Side-chain swaps in a nanobody designed against a bacterial 8-oxo-dGTP diphosphatase

The target was a bacterial 8-oxo-dGTP diphosphatase: MSSSLPTITVVAGLIRQADHWLVCQRRRDAAFALKWEFPGGKVKPGEALQDSLRRELHEELGIDTDIGPERYRTRHHYPEQYTVELIFFDVMVFRGAPQNHVFEQIRWVPLSVLPTLDFLEGDAELIAFLGTAQEPQPSHE

The starting nanobody, numbered sequentially along its chain, was: QLQLVESGGGLVQAGGSMRLSCAASRNIRYSAVGWHRQAPGKQRELVAKIEDGGTYYADSVKGRFTISRDNTKNTVYLQMNSLKVEDTAVYYCAAEIPIAKLTYWGQGTQVTVSS

Predicted structure:
């Protein structure tokens, strides 16, 4: 195992309902206070990515989720510290109503609002990616 | 993986000064690093934070405490001046990994301010 520059894998969920996305704001007493993020967390050793995300979303929002396909992946190298791999999954199906267990606030926002919020750096990369890619339209009923 | 070790705590009289150190086992140049404190029976609170964008201080310590960083030693300092009895607490160093949404905590160092 590498002992000097760890790789940290983080998963995040793009939780969608109709044309709205669930976004979460970091608490005012945290590092990177009040910045916005998609919910998720660190993958535990031996844990599958989707299992990690399901666990994190239940802990943070109290919902049971079906994890969809990977939508975006990015790596960041911080010299002499670590490498971070951040992986975003679509989450279109969930049970329960999201409850705010850990954030300053949570909001449902349309895609057009995402670029106006002050996101964490990796999450902002995803938003820029979404702006260059066509989003499939959600089914109406 | 990342280890944080606090030092410099102890007993000090009100009005005195003390400097806490947080030594990291790895480079923390790109991390946000903060000092938190927890008094008996109270919730832990952020006291001071340093990151690339600047510094933050809780209102209760502004003007009395100064946070600083020495990247060549992977160490963050908290200079505490004009100490008050209500500053008595266990002080914890924490480092937040950018983008990874993770905080690493030290074990804490006791600061006791006597009148």
């Amino acid at each position: 195992m590498s002992s000097s520059l760890p790789t940290i894998t983080v998963v995040a969920g793009l939780i969608r309902q109709a044309d709205h996305w669930l976004v979460c704001q970091r608490r005012r007493d945290a590092a990177f206070a009040l910045k916005w993020e998609f919910p998720g967390g660190k993958v535990k050793p031996g844990e599958a990515l989707q299992d990690s995300l399901r666990r994190e979303l239940h802990e943070e929002l109290g919902i049971d989720t079906d994890i969809g396909p990977e939508r975006y992946r990015t790596r960041h190298h911080y010299p002499e510290q670590y490498t971070v791999e951040l992986i975003f999954f679509d989450v279109m199906v969930f049970r329960g109503a999201p409850q705010n267990h850990v954030f300053e606030q949570i909001r449902w926002v349309p895609l057009s609002v995402l670029p106006t919020l002050d996101f964490l750096e990796g999450d902002a990369e995803l938003i820029a990616f979404l702006g260059t890619a066509q989003e499939p339209q959600p089914s109406h009923e | 993986q990342l280890q944080l070790v606090e030092s410099g705590g102890g007993l000090v009289q009100a009005g005195g000064s003390m400097r806490l150190s947080c030594a990291a086992s790895r480079n923390i140049r790109y991390s946000a690093v903060g000092w938190h404190r927890q008094a008996p029976g109270k919730q832990r609170e952020l006291v001071a934070k340093i990151e690339d964008g600047g510094t933050y201080y809780a209102d209760s310590v502004k003007g009395r405490f100064t946070i600083s960083r020495d990247n060549t030693k992977n160490t963050v300092y908290l200079q505490m001046n004009s100490l008050k009895v209500e500053d008595t607490a266990v002080y914890y160093c924490a480092a937040e990994i950018p983008i990874a949404k993770l905080t690493y905590w030290g074990q804490g160092t006791q600061v006791t301010v006597s009148s």

All structures and binding effects described here were predicted by computation, and none was measured experimentally.

Trial 1 made the swaps E96V and A100Q in the binder's CDR3 loop and was predicted to bind worse than the starting design. Glu96 had formed a salt bridge with target Arg26, and Ala100 had rested against target Val84. The variant could not be placed reliably. Losing the charge pair or crowding Val84 with glutamine may have been responsible.

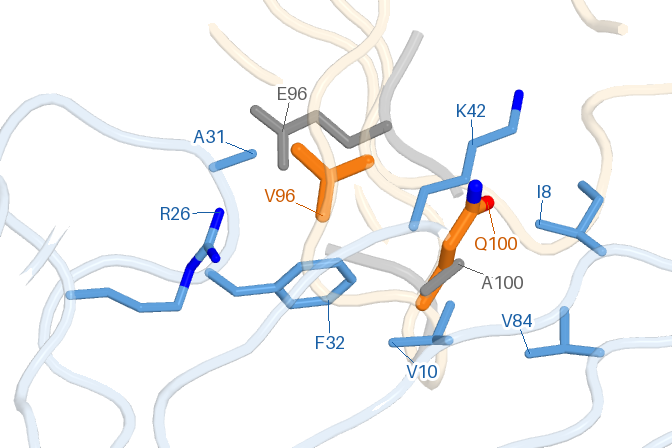
E96V and A100Q near target Arg26, Phe32 and Val84, with old side chains gray, new ones orange and target residues blue. Throughout, dashed lines are the polar contacts of just the one model drawn; the text follows the consensus of the predictions, so the two can differ.

In trial 2, P98F, I99A, A100P and K101P were disfavored by the calculation relative to the start. Binder Pro98 had contacted target Phe32, while binder Ile99 lay among target His76, Tyr78, Val84, Leu86 and Gly122. Alanine would fill much less of this largely nonpolar pocket, but with no dependable structure the swaps could not be assessed separately.

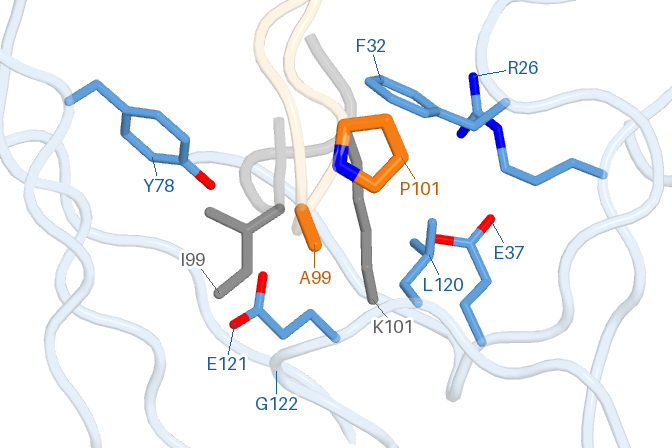
I99A and K101P near target Glu37, Tyr78 and Gly122.

Trial 3 applied only I99A and K101P, which were predicted to weaken binding. No clear binding mode emerged. Binder Lys101 had made a salt bridge with target Asp123 and a hydrogen bond to the backbone of target Phe38. Proline can provide neither, which probably compounded the loss of bulk at position 99.

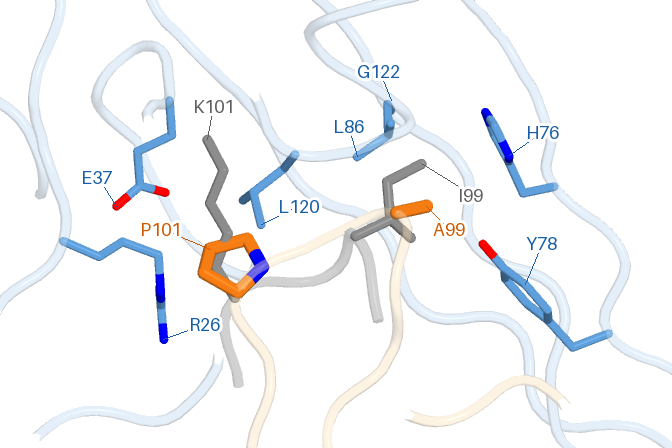
I99A and K101P with target His76, Tyr78 and Leu86.

Trial 4 paired A100P with K101P and was inferior to the start by the score. Although binder Ile99 remained, the nanobody's placement was uncertain. Removal of the lysine's polar contacts, or stiffening of CDR3 by consecutive prolines, could account for this.

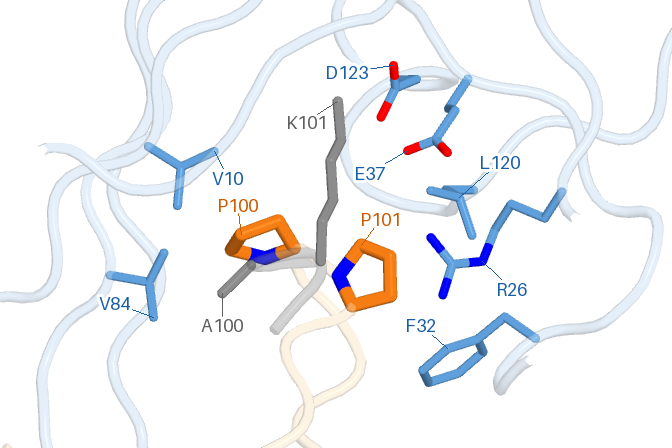
A100P and K101P near target Glu37, Val84 and Asp123.

The swaps of trial 5, E96R and L102Y, were predicted to impair binding, so the starting design was retained. Binder Leu102 had lain against target Lys42, and binder Glu96 had paired with target Arg26. An arginine facing Arg26 would plausibly be repelled, although there was no reliable model to show it.

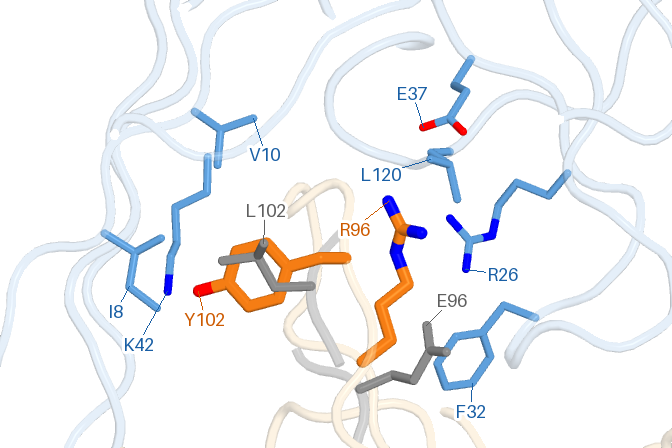
E96R and L102Y near target Arg26, Phe32 and Lys42.

Trial 6 combined A32S in CDR1, G53S in CDR2, and I99Y and A100P in CDR3, and was predicted to bind better. In a shifted pose, binder Tyr99 lay against target Val10, Val84, Leu86 and Leu120. It hydrogen-bonded to the target's Asp123 side chain and Gly122 and Asp123 backbone, and through its own backbone to target Tyr82. Tyrosine seemed suited to this pocket, offering a ring to its nonpolar walls and a hydroxyl to its polar edge. Binder Pro100 met target Ile8 and Lys42, binder Ser32 touched target Ala31 and Phe32, and Ser53 made no lasting contact.

Elsewhere, binder Glu51 gained a hydrogen bond to the backbone of target Phe32, and the binder's Pro98 backbone gained one to target Arg26, while Lys101 lost its earlier polar contacts. No swap could be credited alone, and all four were carried forward in the best design so far.

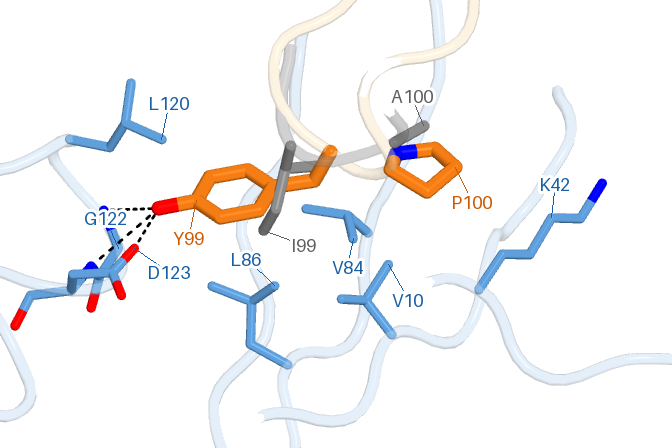
I99Y and A100P near target Lys42, Val84 and Asp123, with the old binder laid onto the new pose.

In trial 7, S31G and I97L were predicted to weaken binding greatly compared with that design. Binder Ser31 had hydrogen-bonded to target Gln81, and binder Ile97 had leaned on target Tyr82. No trustworthy complex was obtained. Glycine removes the hydroxyl and may have loosened CDR1, whereas leucine preserves a nonpolar side chain.

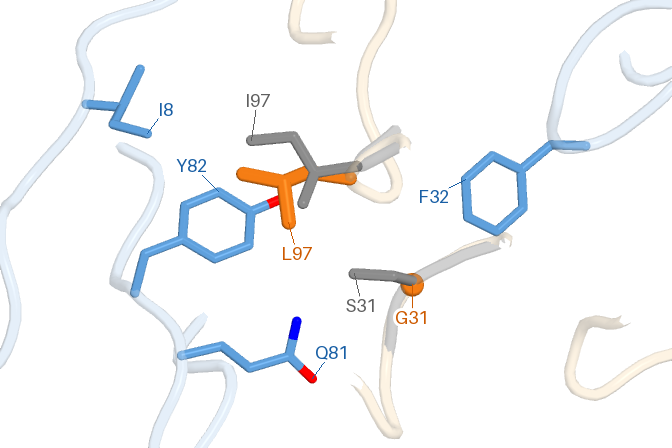
S31G and I97L near target Gln81 and Tyr82.

Trial 8 introduced P98V and Y99V, which the calculation strongly disfavored. The variant found no definite position on the target. Valine at 99 is short and lacks a hydroxyl for target Asp123, and replacing Pro98 may have relaxed the loop beside target Arg26 and Phe32.

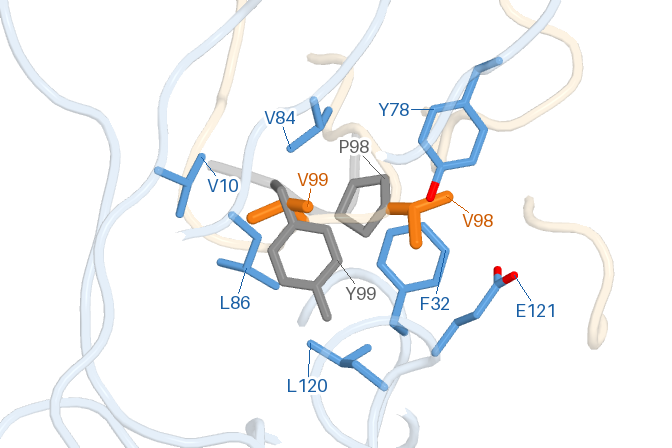
P98V and Y99V near target Phe32, Val84 and Leu120.

Trial 9 made D52S and I97L, and the pair was predicted to improve binding. Binder position 52, in CDR2, had no steady target contact before or after, and Leu97 lay against target Tyr82 as isoleucine had. Binder Pro98 gained contact with target Tyr78, while Tyr99 exchanged its hydrogen bond to target Gly122 for packing. These small changes did not clearly explain the gain, but the result pointed to S31G as the likelier liability in trial 7. Both swaps entered the best design so far.

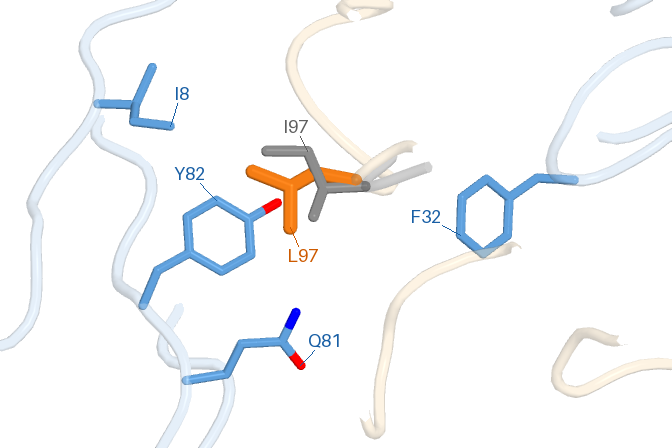
I97L near target Gln81 and Tyr82.

With S32Y and Y99M, the nanobody of trial 10 was predicted to bind far worse. Its orientation was unresolved. Methionine could suit the pocket's nonpolar walls but could not reproduce tyrosine's hydrogen bonds to target Asp123. A tyrosine at binder position 32 may also have crowded target Ala31 and Phe32.

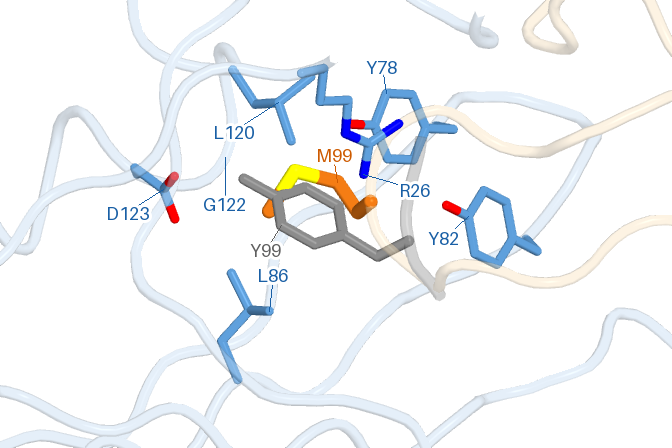
Y99M near target Leu86, Leu120 and Asp123, with the variant laid onto the earlier design's pose.

Trial 11, comprising S32V, P98R, Y99W and P100E, was far inferior by the score and gave no credible complex. It removed both prolines flanking binder position 99, including Pro98, which had nestled among target Phe32, Tyr78 and Tyr82. A looser loop, an oversized ring in the pocket and a positive charge near target Arg26 were all possible causes.

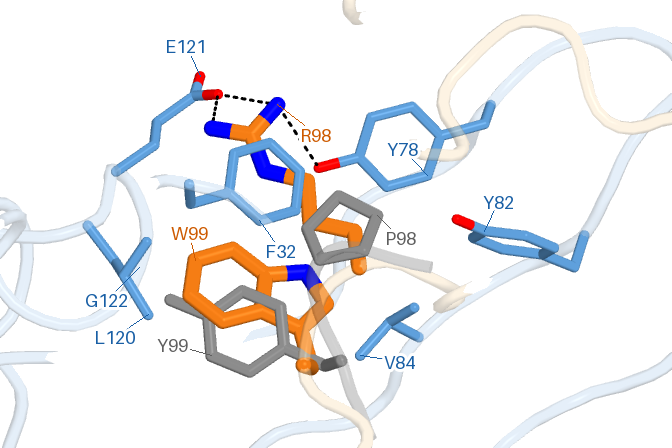
P98R and Y99W near target Phe32, Tyr78 and Leu120.

In trial 12, S32A, L97I, Y99I and L102E were predicted to impair binding severely. Binder Ala32 and Ile97 kept their predecessors' contacts, and Glu102 gained a salt bridge with target Lys42. Ile99 stayed in the pocket but lacked the hydrogen bonds to target Asp123, and binder Glu51 lost its packing against target Phe32 and its bond to the Ala33 backbone. These losses apparently outweighed the new charge pair, suggesting that nonpolar filling at position 99 was not enough.

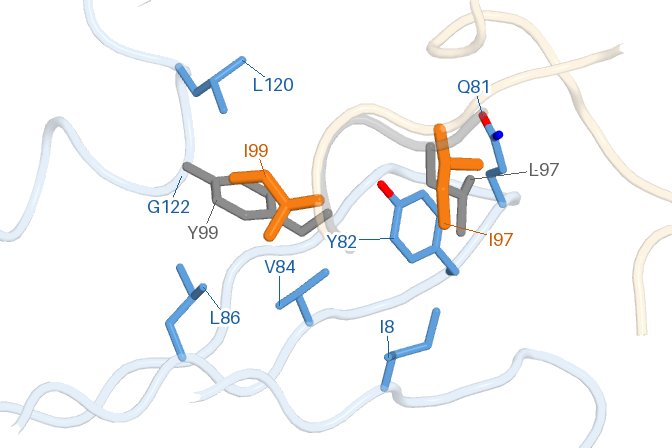
L97I and Y99I near target Tyr82, Val84 and Leu120.

Trial 13 brought together N27D, Y30F, S32L and L102D and was heavily disfavored by the calculation. In the binder's CDR1, Asn27 had contacted target Glu80 and Gln81, and Tyr30 had lain along target Tyr78, Pro79 and Gln81. Aspartate at 27 may have been repelled by Glu80, and leucine at 32 may have been too large, but the structure was too uncertain to tell.

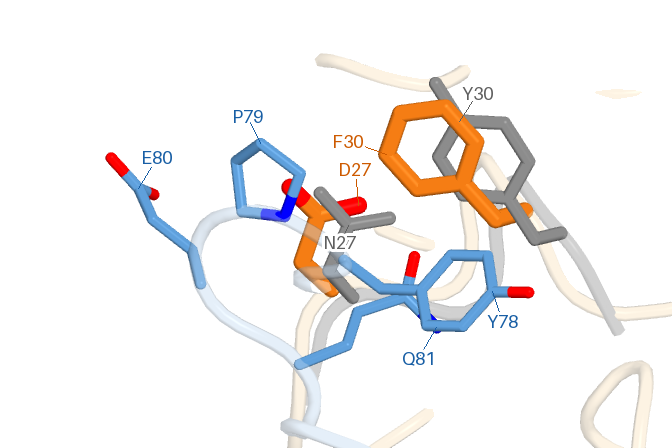
N27D and Y30F near target Tyr78, Pro79, Glu80 and Gln81.

The swaps of trial 14, S32R and L102M, were predicted to weaken binding sharply and left no well-defined complex. Binder Leu102 had only grazed target Lys42. The likelier cause was therefore the long, charged arginine, introduced where a small serine had fitted against target Ala31 and Phe32.

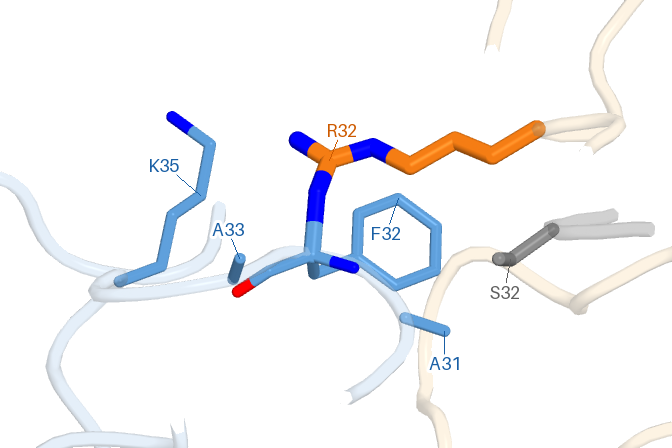
S32R near target Ala31, Phe32 and Lys35.

Trial 15 made E51D and L102E, which were predicted to strengthen binding. Binder Glu102 turned a marginal contact with target Lys42 into a salt bridge. The shorter Asp51 kept the packing and backbone hydrogen bond with target Phe32 but gave up the bond to target Ala33. Binder Ser53 took over that bond and also met Phe32, while binder Lys49 reached target Ala30, suggesting that CDR2 had settled closer. Either swap or both may have supplied the gain, and both joined the best design so far.

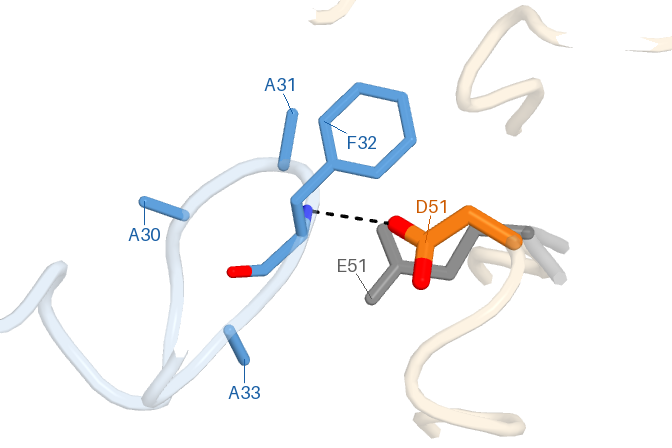
E51D near target Ala30, Ala31, Phe32 and Ala33.

In trial 16, S32P and L97I gave a design that was predicted to bind far worse. It could not be positioned with confidence. Isoleucine at 97 had contacted target Tyr82 in earlier designs, so the larger effect may have come from proline distorting CDR1 beside target Ala31 and Phe32.

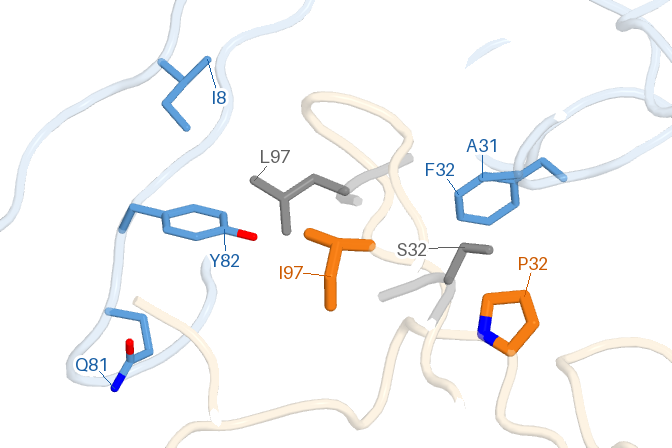
S32P and L97I near target Ala31, Phe32 and Tyr82.

Trial 17 paired P98F with E102G and was markedly inferior by the score. Its binding geometry remained in doubt. Glycine could not keep the salt bridge with target Lys42, and phenylalanine was probably too bulky for proline's place among target Phe32, Tyr78 and Tyr82.

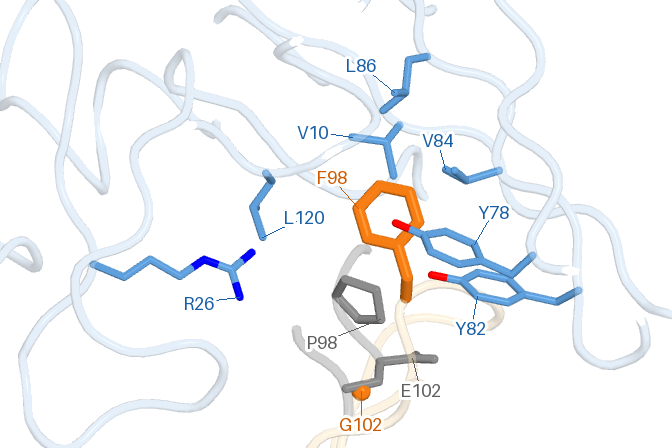
P98F and E102G with target Arg26, Tyr78 and Tyr82, the variant laid onto the earlier design's pose.

The best design overall came from trial 15 and carried A32S, E51D, D52S, G53S, I97L, I99Y, A100P and L102E. It was predicted to bind far better than the start, with moderate confidence in the modelled interface. Its sequence was: QLQLVESGGGLVQAGGSMRLSCAASRNIRYSSVGWHRQAPGKQRELVAKIDSSGTYYADSVKGRFTISRDNTKNTVYLQMNSLKVEDTAVYYCAAELPYPKETYWGQGTQVTVSS

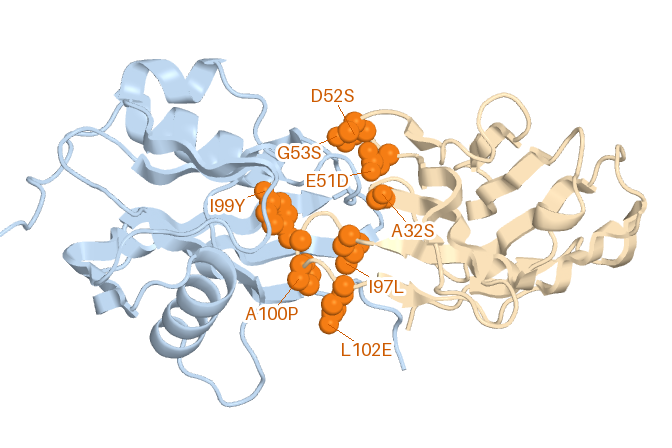
The final complex, with the target pale blue, the binder pale orange and side chains that differ from the start as orange spheres.

Taken together, the predictions favored a CDR3 built around Tyr99, with a ring among target Val10, Val84, Leu86 and Leu120 and hydrogen bonds to Asp123. Prolines at 98 and 100 flanked it, and Leu97 covered target Tyr82. Complementary charges lay alongside, with binder Lys101 finally paired to target Glu37 and binder Glu102 to target Lys42. The target loop around Phe32 was best met by short polar binder residues (Ser32, Asp51 and Ser53), and the stretch from Tyr78 to Gln81 by binder Asn27, Tyr30 and Ser31.

Because swaps were always made in groups, these preferences were inferences. The predictions went against binders that put a larger residue or proline at 32, replaced Pro98 or Tyr99, removed the Ser31 hydroxyl, or gave up the charges of Glu96, Lys101 or Glu102.